Substitutions in a nanobody against an archaeal ferredoxin

The surface covered by the nanobody combined a helix, several strands and nearby loops, with charged side chains scattered among hydrophobic ones. It belonged to a 4Fe-4S ferredoxin from a Candidatus Bathyarchaeota archaeon.

Target sequence: MCPRLLSTAVNSKLLRDKHLLLYSKCIEHEHPEILRRFKEGKTALSVCLTEEHINDIGFKLATILLMAKPKEITILTMDGSPHCIQLHFATRQAKRLTNSKTKINHHVIEKGKVYQIEDTTIRTARHLTEIQQMKDRQQQ

Starting nanobody: QVQLVESGGGLVQPRGSLRLSCAASGFISSIYDISWYRQAPGKEREMVSTIRLSNGAENYSDSVKGRFTISRDNAKNTVYLHMNSLKPEDTAVYYCNALTGDGFPWGQGTQVTVSS

Structure prediction before any mutation:
Amino acid sequence: MCPRLLSTAVNSKLLRDKHLLLYSKCIEHEHPEILRRFKEGKTALSVCLTEEHINDIGFKLATILLMAKPKEITILTMDGSPHCIQLHFATRQAKRLTNSKTKINHHVIEKGKVYQIEDTTIRTARHLTEIQQMKDRQQQ
Amino acid sequence: QVQLVESGGGLVQPRGSLRLSCAASGFISSIYDISWYRQAPGKEREMVSTIRLSNGAENYSDSVKGRFTISRDNAKNTVYLHMNSLKPEDTAVYYCNALTGDGFPWGQGTQVTVSS
């Protein structure tokens, strides 16, 4: 069982200058083999987005970025889940607000396959007009 | 679809140096990272170092930090592990592994032996 993000001290030596994995907890059951590979060489922290409030998660992430200054954070979630996507948004926002140098990688699992998602795709996912315009151009 | 071939292992004296190579072939555009693992006799396989292909980020286990360096040559689709200040405890079979969209293929491994 990996510790939860919200239960981890922000100045813990386990976080300082480390590569963190933040993952949605459902992956422990749904894709244990993918999770095992992602955990290798990382400090893994679970997030249960159906039980934990995104505001608490976002504040915790911002504080970790300022206090522990991890080297890198990898985000691993299930694609298509309205709760999971919030972890991608919150991490991106926390990095922007803290002006952090921490590198952020985004991954999602869809139908048993792993995808890397660019930061600009995370941004676009919040901009419905841009998405609508892209769809309109494809349907010309 | 992704194939990995390690090379460069051998016998070396303590405090010596060695360079391992991991050549990738096949559907290499699907690779997100390449990692080196090692397995000593009677021990579980452990991660040694990883390189993120999209941004070049490098990560090292505490046991090798400061002594080993991971690097890549994109033109040759090859990742290297530069091992310096070798210790008898570094004796193991070294494997490379790729994180891909469809799985985590392994190479067949290369033996590194550090003898006093």

All structures and binding changes here were computed, not measured. Numbering runs sequentially along each chain, without an antibody scheme. Each candidate was made from the reference, the best design so far, and compared with it.

The first candidate combined D33Y in CDR1 with R52N in CDR2. D33 had formed a salt bridge with target R37, while R52 lay against target N105 and H107 and hydrogen-bonded to H107 and Q116. Predicted binding was greatly diminished. Y33 bonded to target H107 and N52 to target N105. These bonds probably compensated poorly for the lost contacts, though neither substitution could be blamed alone.

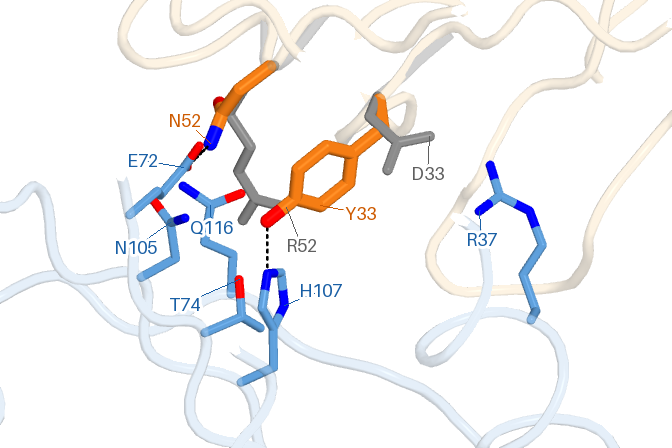
R52N and D33Y near target R37, N105, H107 and Q116, with old side chains gray, new ones orange and target residues blue. The close-ups each come from a single predicted structure, whose polar contacts are dashed; the discussion ignores those that don't recur across predictions.

N59Y replaced a CDR2 asparagine that rested on target H19 and hydrogen-bonded to H19 and E72. It seemed to lower the predicted affinity. The tyrosine still touched H19 but made neither bond, and binder R52 lost target H107, suggesting that the bulky ring disturbed its neighbors.

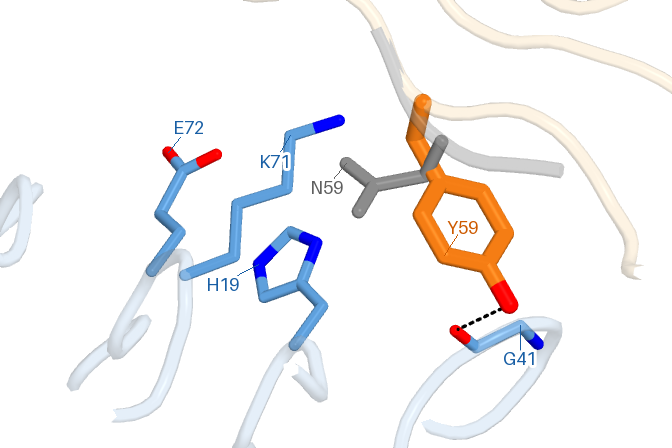
N59Y beside target H19, G41, K71 and E72.

R52Y, on its own, exchanged the arginine spanning target N105, H107 and Q116. It was predicted to disfavor complex formation. The ring settled against target K42 instead, perhaps because a rigid aromatic fitted poorly among those polar partners.

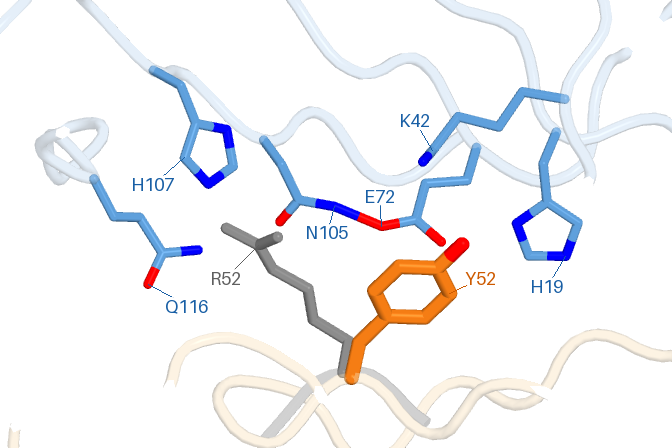
R52Y with target K42, N105, H107 and Q116.

R52Q put a neutral amide in place of the same arginine. The computed strength of binding shrank. Glutamine only grazed target H19, E72, N105 and Q116, and apparently gained no firm contact for those it gave up.

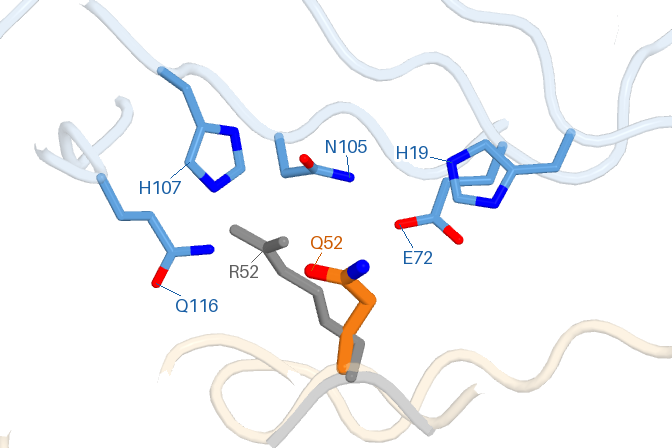
R52Q amid target H19, E72, N105, H107 and Q116.

D33K with D102N altered two aspartates, which had formed salt bridges with target R37 and K113 respectively. Predicted engagement faded sharply, and no reliable binding arrangement emerged. Removing both acids and bringing a lysine toward an arginine was a plausible cause, but their shares could not be separated.

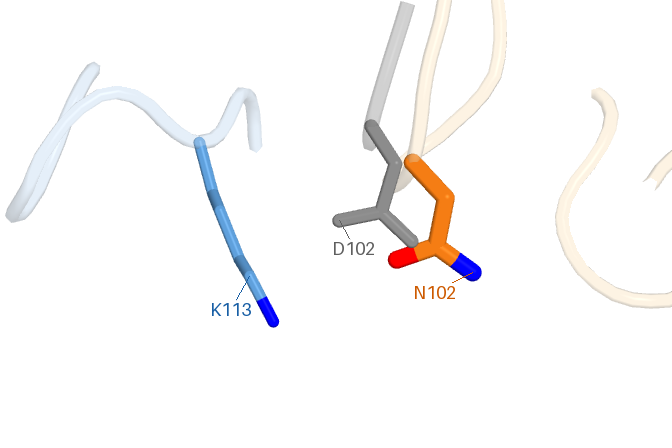
D102N near target K113, with the variant overlaid on the reference pose.

The next candidate paired N59R with F104Y. N59 had bonded to target H19 and E72, and F104, in CDR3, had lain against E33, I34 and R37 of the target helix. The modelled complex bound far less tightly than the reference, and its geometry was uncertain. Either the long cation or the added hydroxyl might have been responsible.

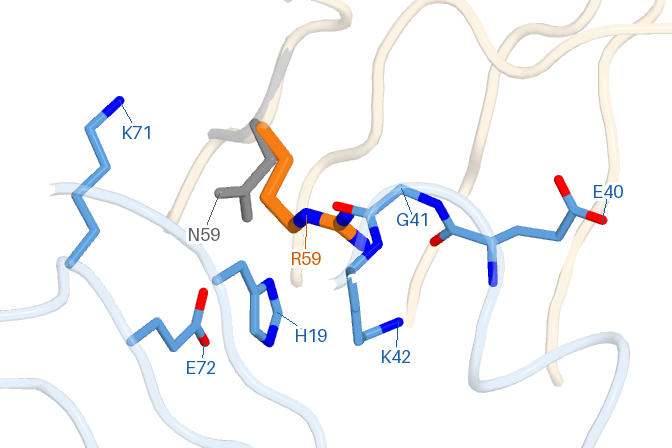
N59R near target H19, G41, K42 and E72, superimposed on the reference pose.

A98V enlarged a CDR3 alanine that only brushed target R37. Computed binding dropped steeply, with no dependable placement of the nanobody. So slight a contact did not explain this; the alanine may have helped shape the base of the loop.

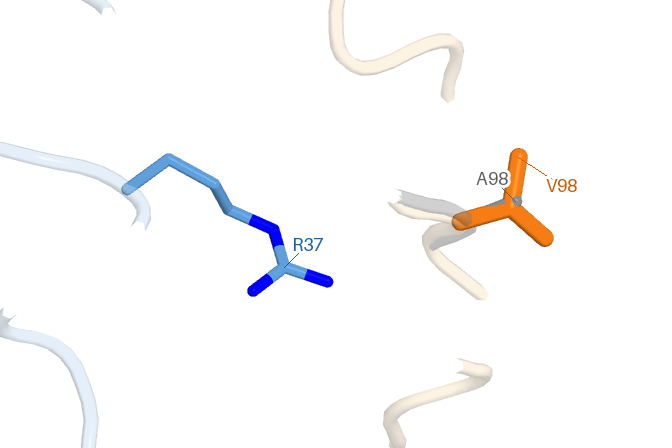
A98V and target R37, with the variant placed in the reference pose.

G101Q added a side chain to a CDR3 glycine whose backbone hydrogen-bonded to that of target V114. It appeared to enhance the predicted affinity. Glutamine kept the backbone bond and leaned on target Y115, probably adding useful buried surface. Binder N59 meanwhile traded its bonds to target H19 and E72 for one to the G41 backbone, so that pair was apparently dispensable. G101Q was carried forward in the new reference.

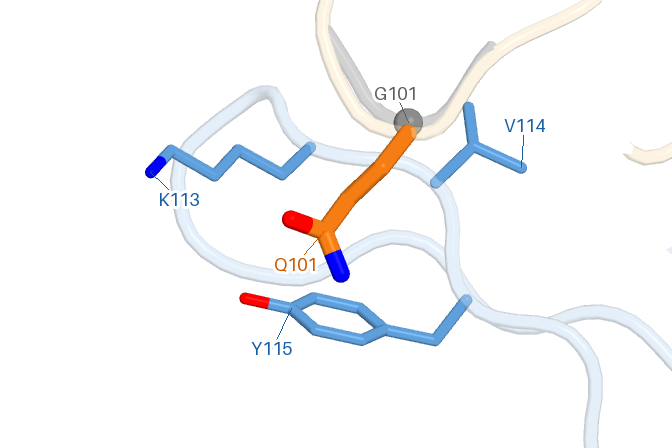
G101Q alongside target K113, V114 and Y115.

A98Q returned to the alanine at the fringe of target R37. It was expected to disfavor complex formation strongly, and the pose was again unresolved. Since a branched hydrophobe and a flexible amide fared alike, limited room seemed the likeliest explanation.

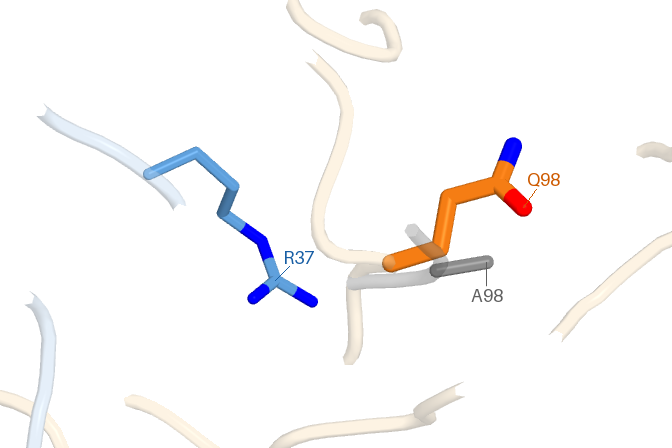
A98Q near target R37, overlaid on the reference pose.

E58I and Q101S came together. E58, in CDR2, had made a backbone hydrogen bond to target K71, and Q101 had contacted target V114 and Y115. Predicted binding strength fell substantially. Both backbone bonds survived, but serine did not reach Y115. That loss may have contributed, as may removing an acid near a lysine.

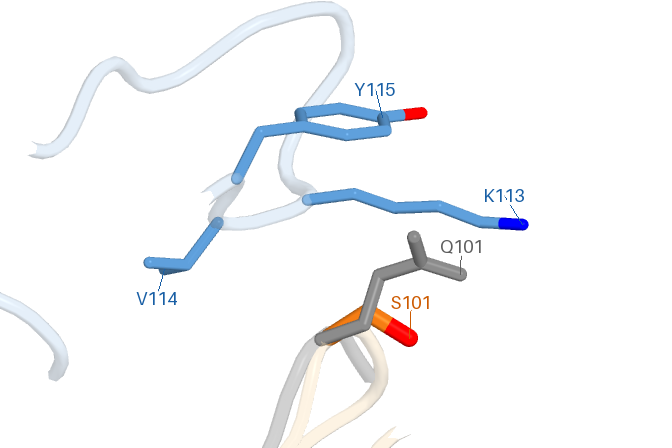
Q101S beside target K113, V114 and Y115.

S54K and A57V both lay in CDR2, where S54 had hydrogen-bonded to target Q116 and A57 had scarcely reached target E72 and K103. Modelled engagement intensified. K54 formed a salt bridge with target E118, V57 packed against E72 and K103, and binder N59 regained its bond to target H19. Charge pairing and fuller packing could each have helped. Both substitutions joined G101Q in the reference.

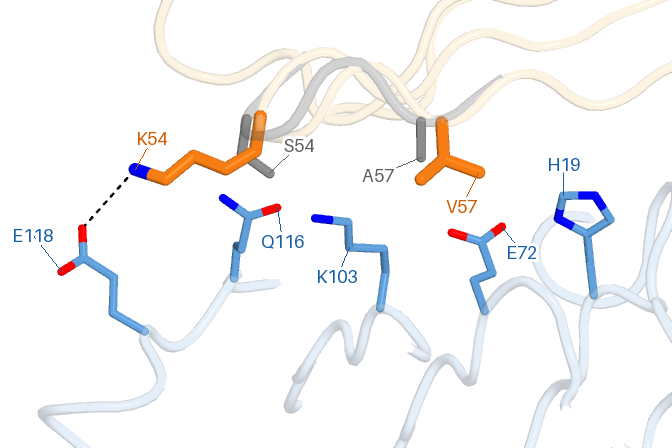
A57V and S54K with target E72, K103, Q116 and E118.

R52E reversed the charge of the residue contacting target N105, H107 and Q116. The complex was predicted to bind about as tightly as the reference, which was retained. Glutamate hydrogen-bonded to N105 but sat near the like-charged target E72. A positive charge was thus apparently unnecessary, at least in this background. The contacts did not explain why glutamate was tolerated when glutamine had not been.

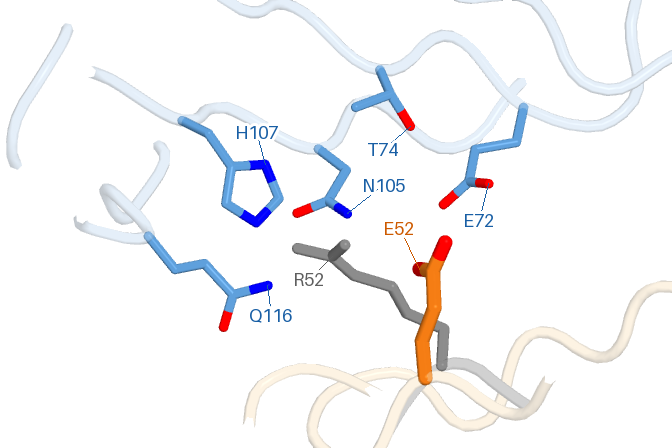
R52E among target E72, N105, H107 and Q116.

V57I with L99F enlarged two hydrophobes: V57 had rested on target E72 and K103, and L99, in CDR3, on target R37 and F38. Predicted binding was much diminished, and no trustworthy pose was found. Crowding at either position was possible.

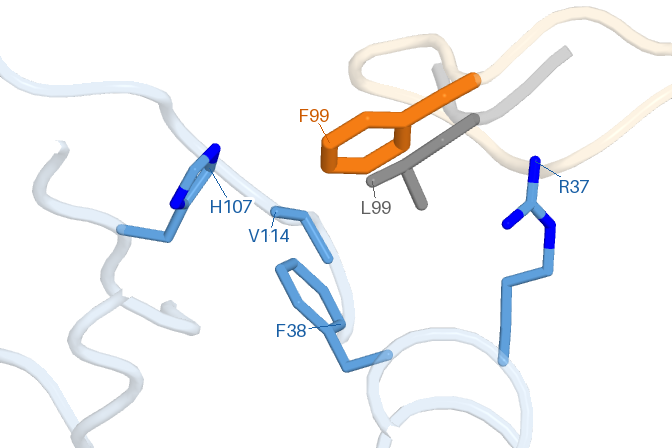
L99F with target R37, F38, H107 and V114.

Y32R replaced a CDR1 tyrosine that lay against target H107, V114, Y115 and Q116 and hydrogen-bonded to the backbone of V114 and Q116. It seemed to cut the computed affinity severely, leaving the binding geometry undefined. A flexible, charged chain probably could not reproduce the ring's broad fit.

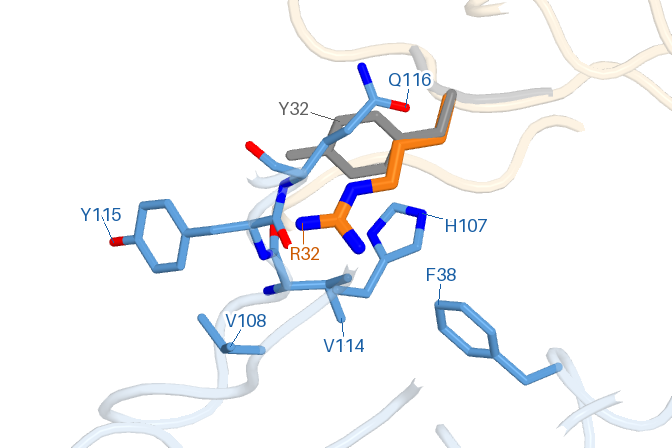
Y32R near target H107, V114, Y115 and Q116, superimposed on the reference pose.

S35E changed a CDR1 serine that hydrogen-bonded to target R37. It was predicted to weigh heavily against complex formation. Although an acid might seem a natural partner for arginine, glutamate found no stable contact, and binder D33 lost its salt bridge to R37. The longer, charged side chain probably upset an existing polar network.

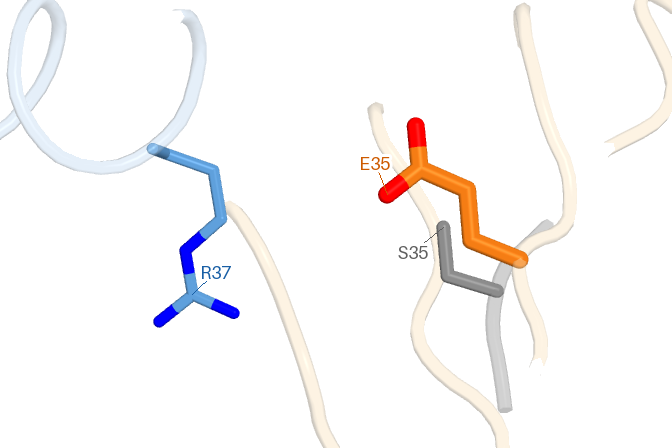
S35E next to target R37.

Y32E put an acid in place of the tyrosine covering target H107 and V114 through Q116. Modelled binding strength shrank greatly. Glutamate touched and bonded to H107 alone, while binder R52 lost target H107 and Q116. With both charges faring poorly here, the ring's packing and backbone bonds seemed to be what mattered.

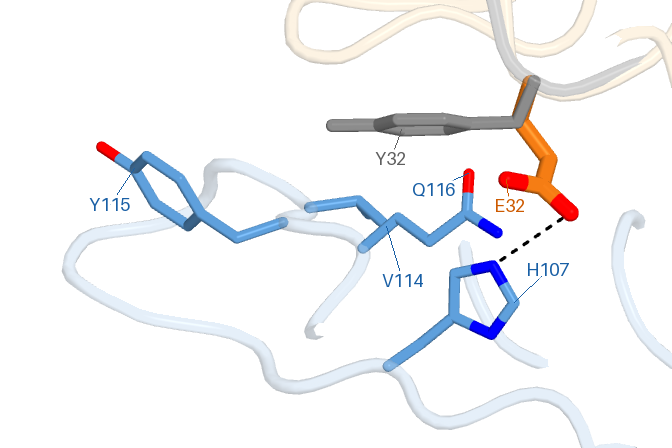
Y32E with target H107, V114, Y115 and Q116.

The best design overall carried S54K, A57V and G101Q. It had a confidently modelled interface and was predicted to bind far better than the starting nanobody.

Final nanobody: QVQLVESGGGLVQPRGSLRLSCAASGFISSIYDISWYRQAPGKEREMVSTIRLKNGVENYSDSVKGRFTISRDNAKNTVYLHMNSLKPEDTAVYYCNALTQDGFPWGQGTQVTVSS

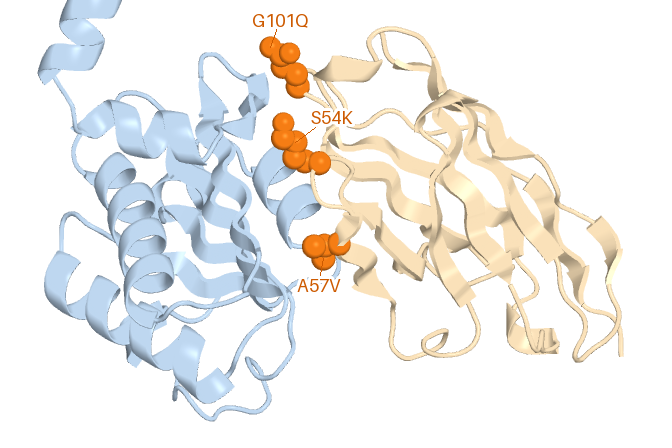
The final complex, with the target pale blue, the nanobody pale orange and side chains differing from the start as orange spheres.

For this target, the predictions favored a binder gripping both the strand around V114 and the helix around R37. On the strand, they favored tyrosine at binder position 32 and glutamine at 101, keeping the backbone bond to target V114 while reaching Y115. At the helix, the best design surrounded target R37 with binder D33, S35 and N97 and laid the hydrophobic L99 and F104 against it, though of these only S35 was changed alone. Binder D102 paired with target K113, and lysine at 54 with valine at 57 was favored as a pair, reaching target E118, E72 and K103. Position 52 accepted arginine or glutamate. The predictions argued against a charge at 32, glutamate at 35, larger residues at 98, tyrosine or glutamine at 52, tyrosine at 59, and replacing both salt-bridging aspartates together.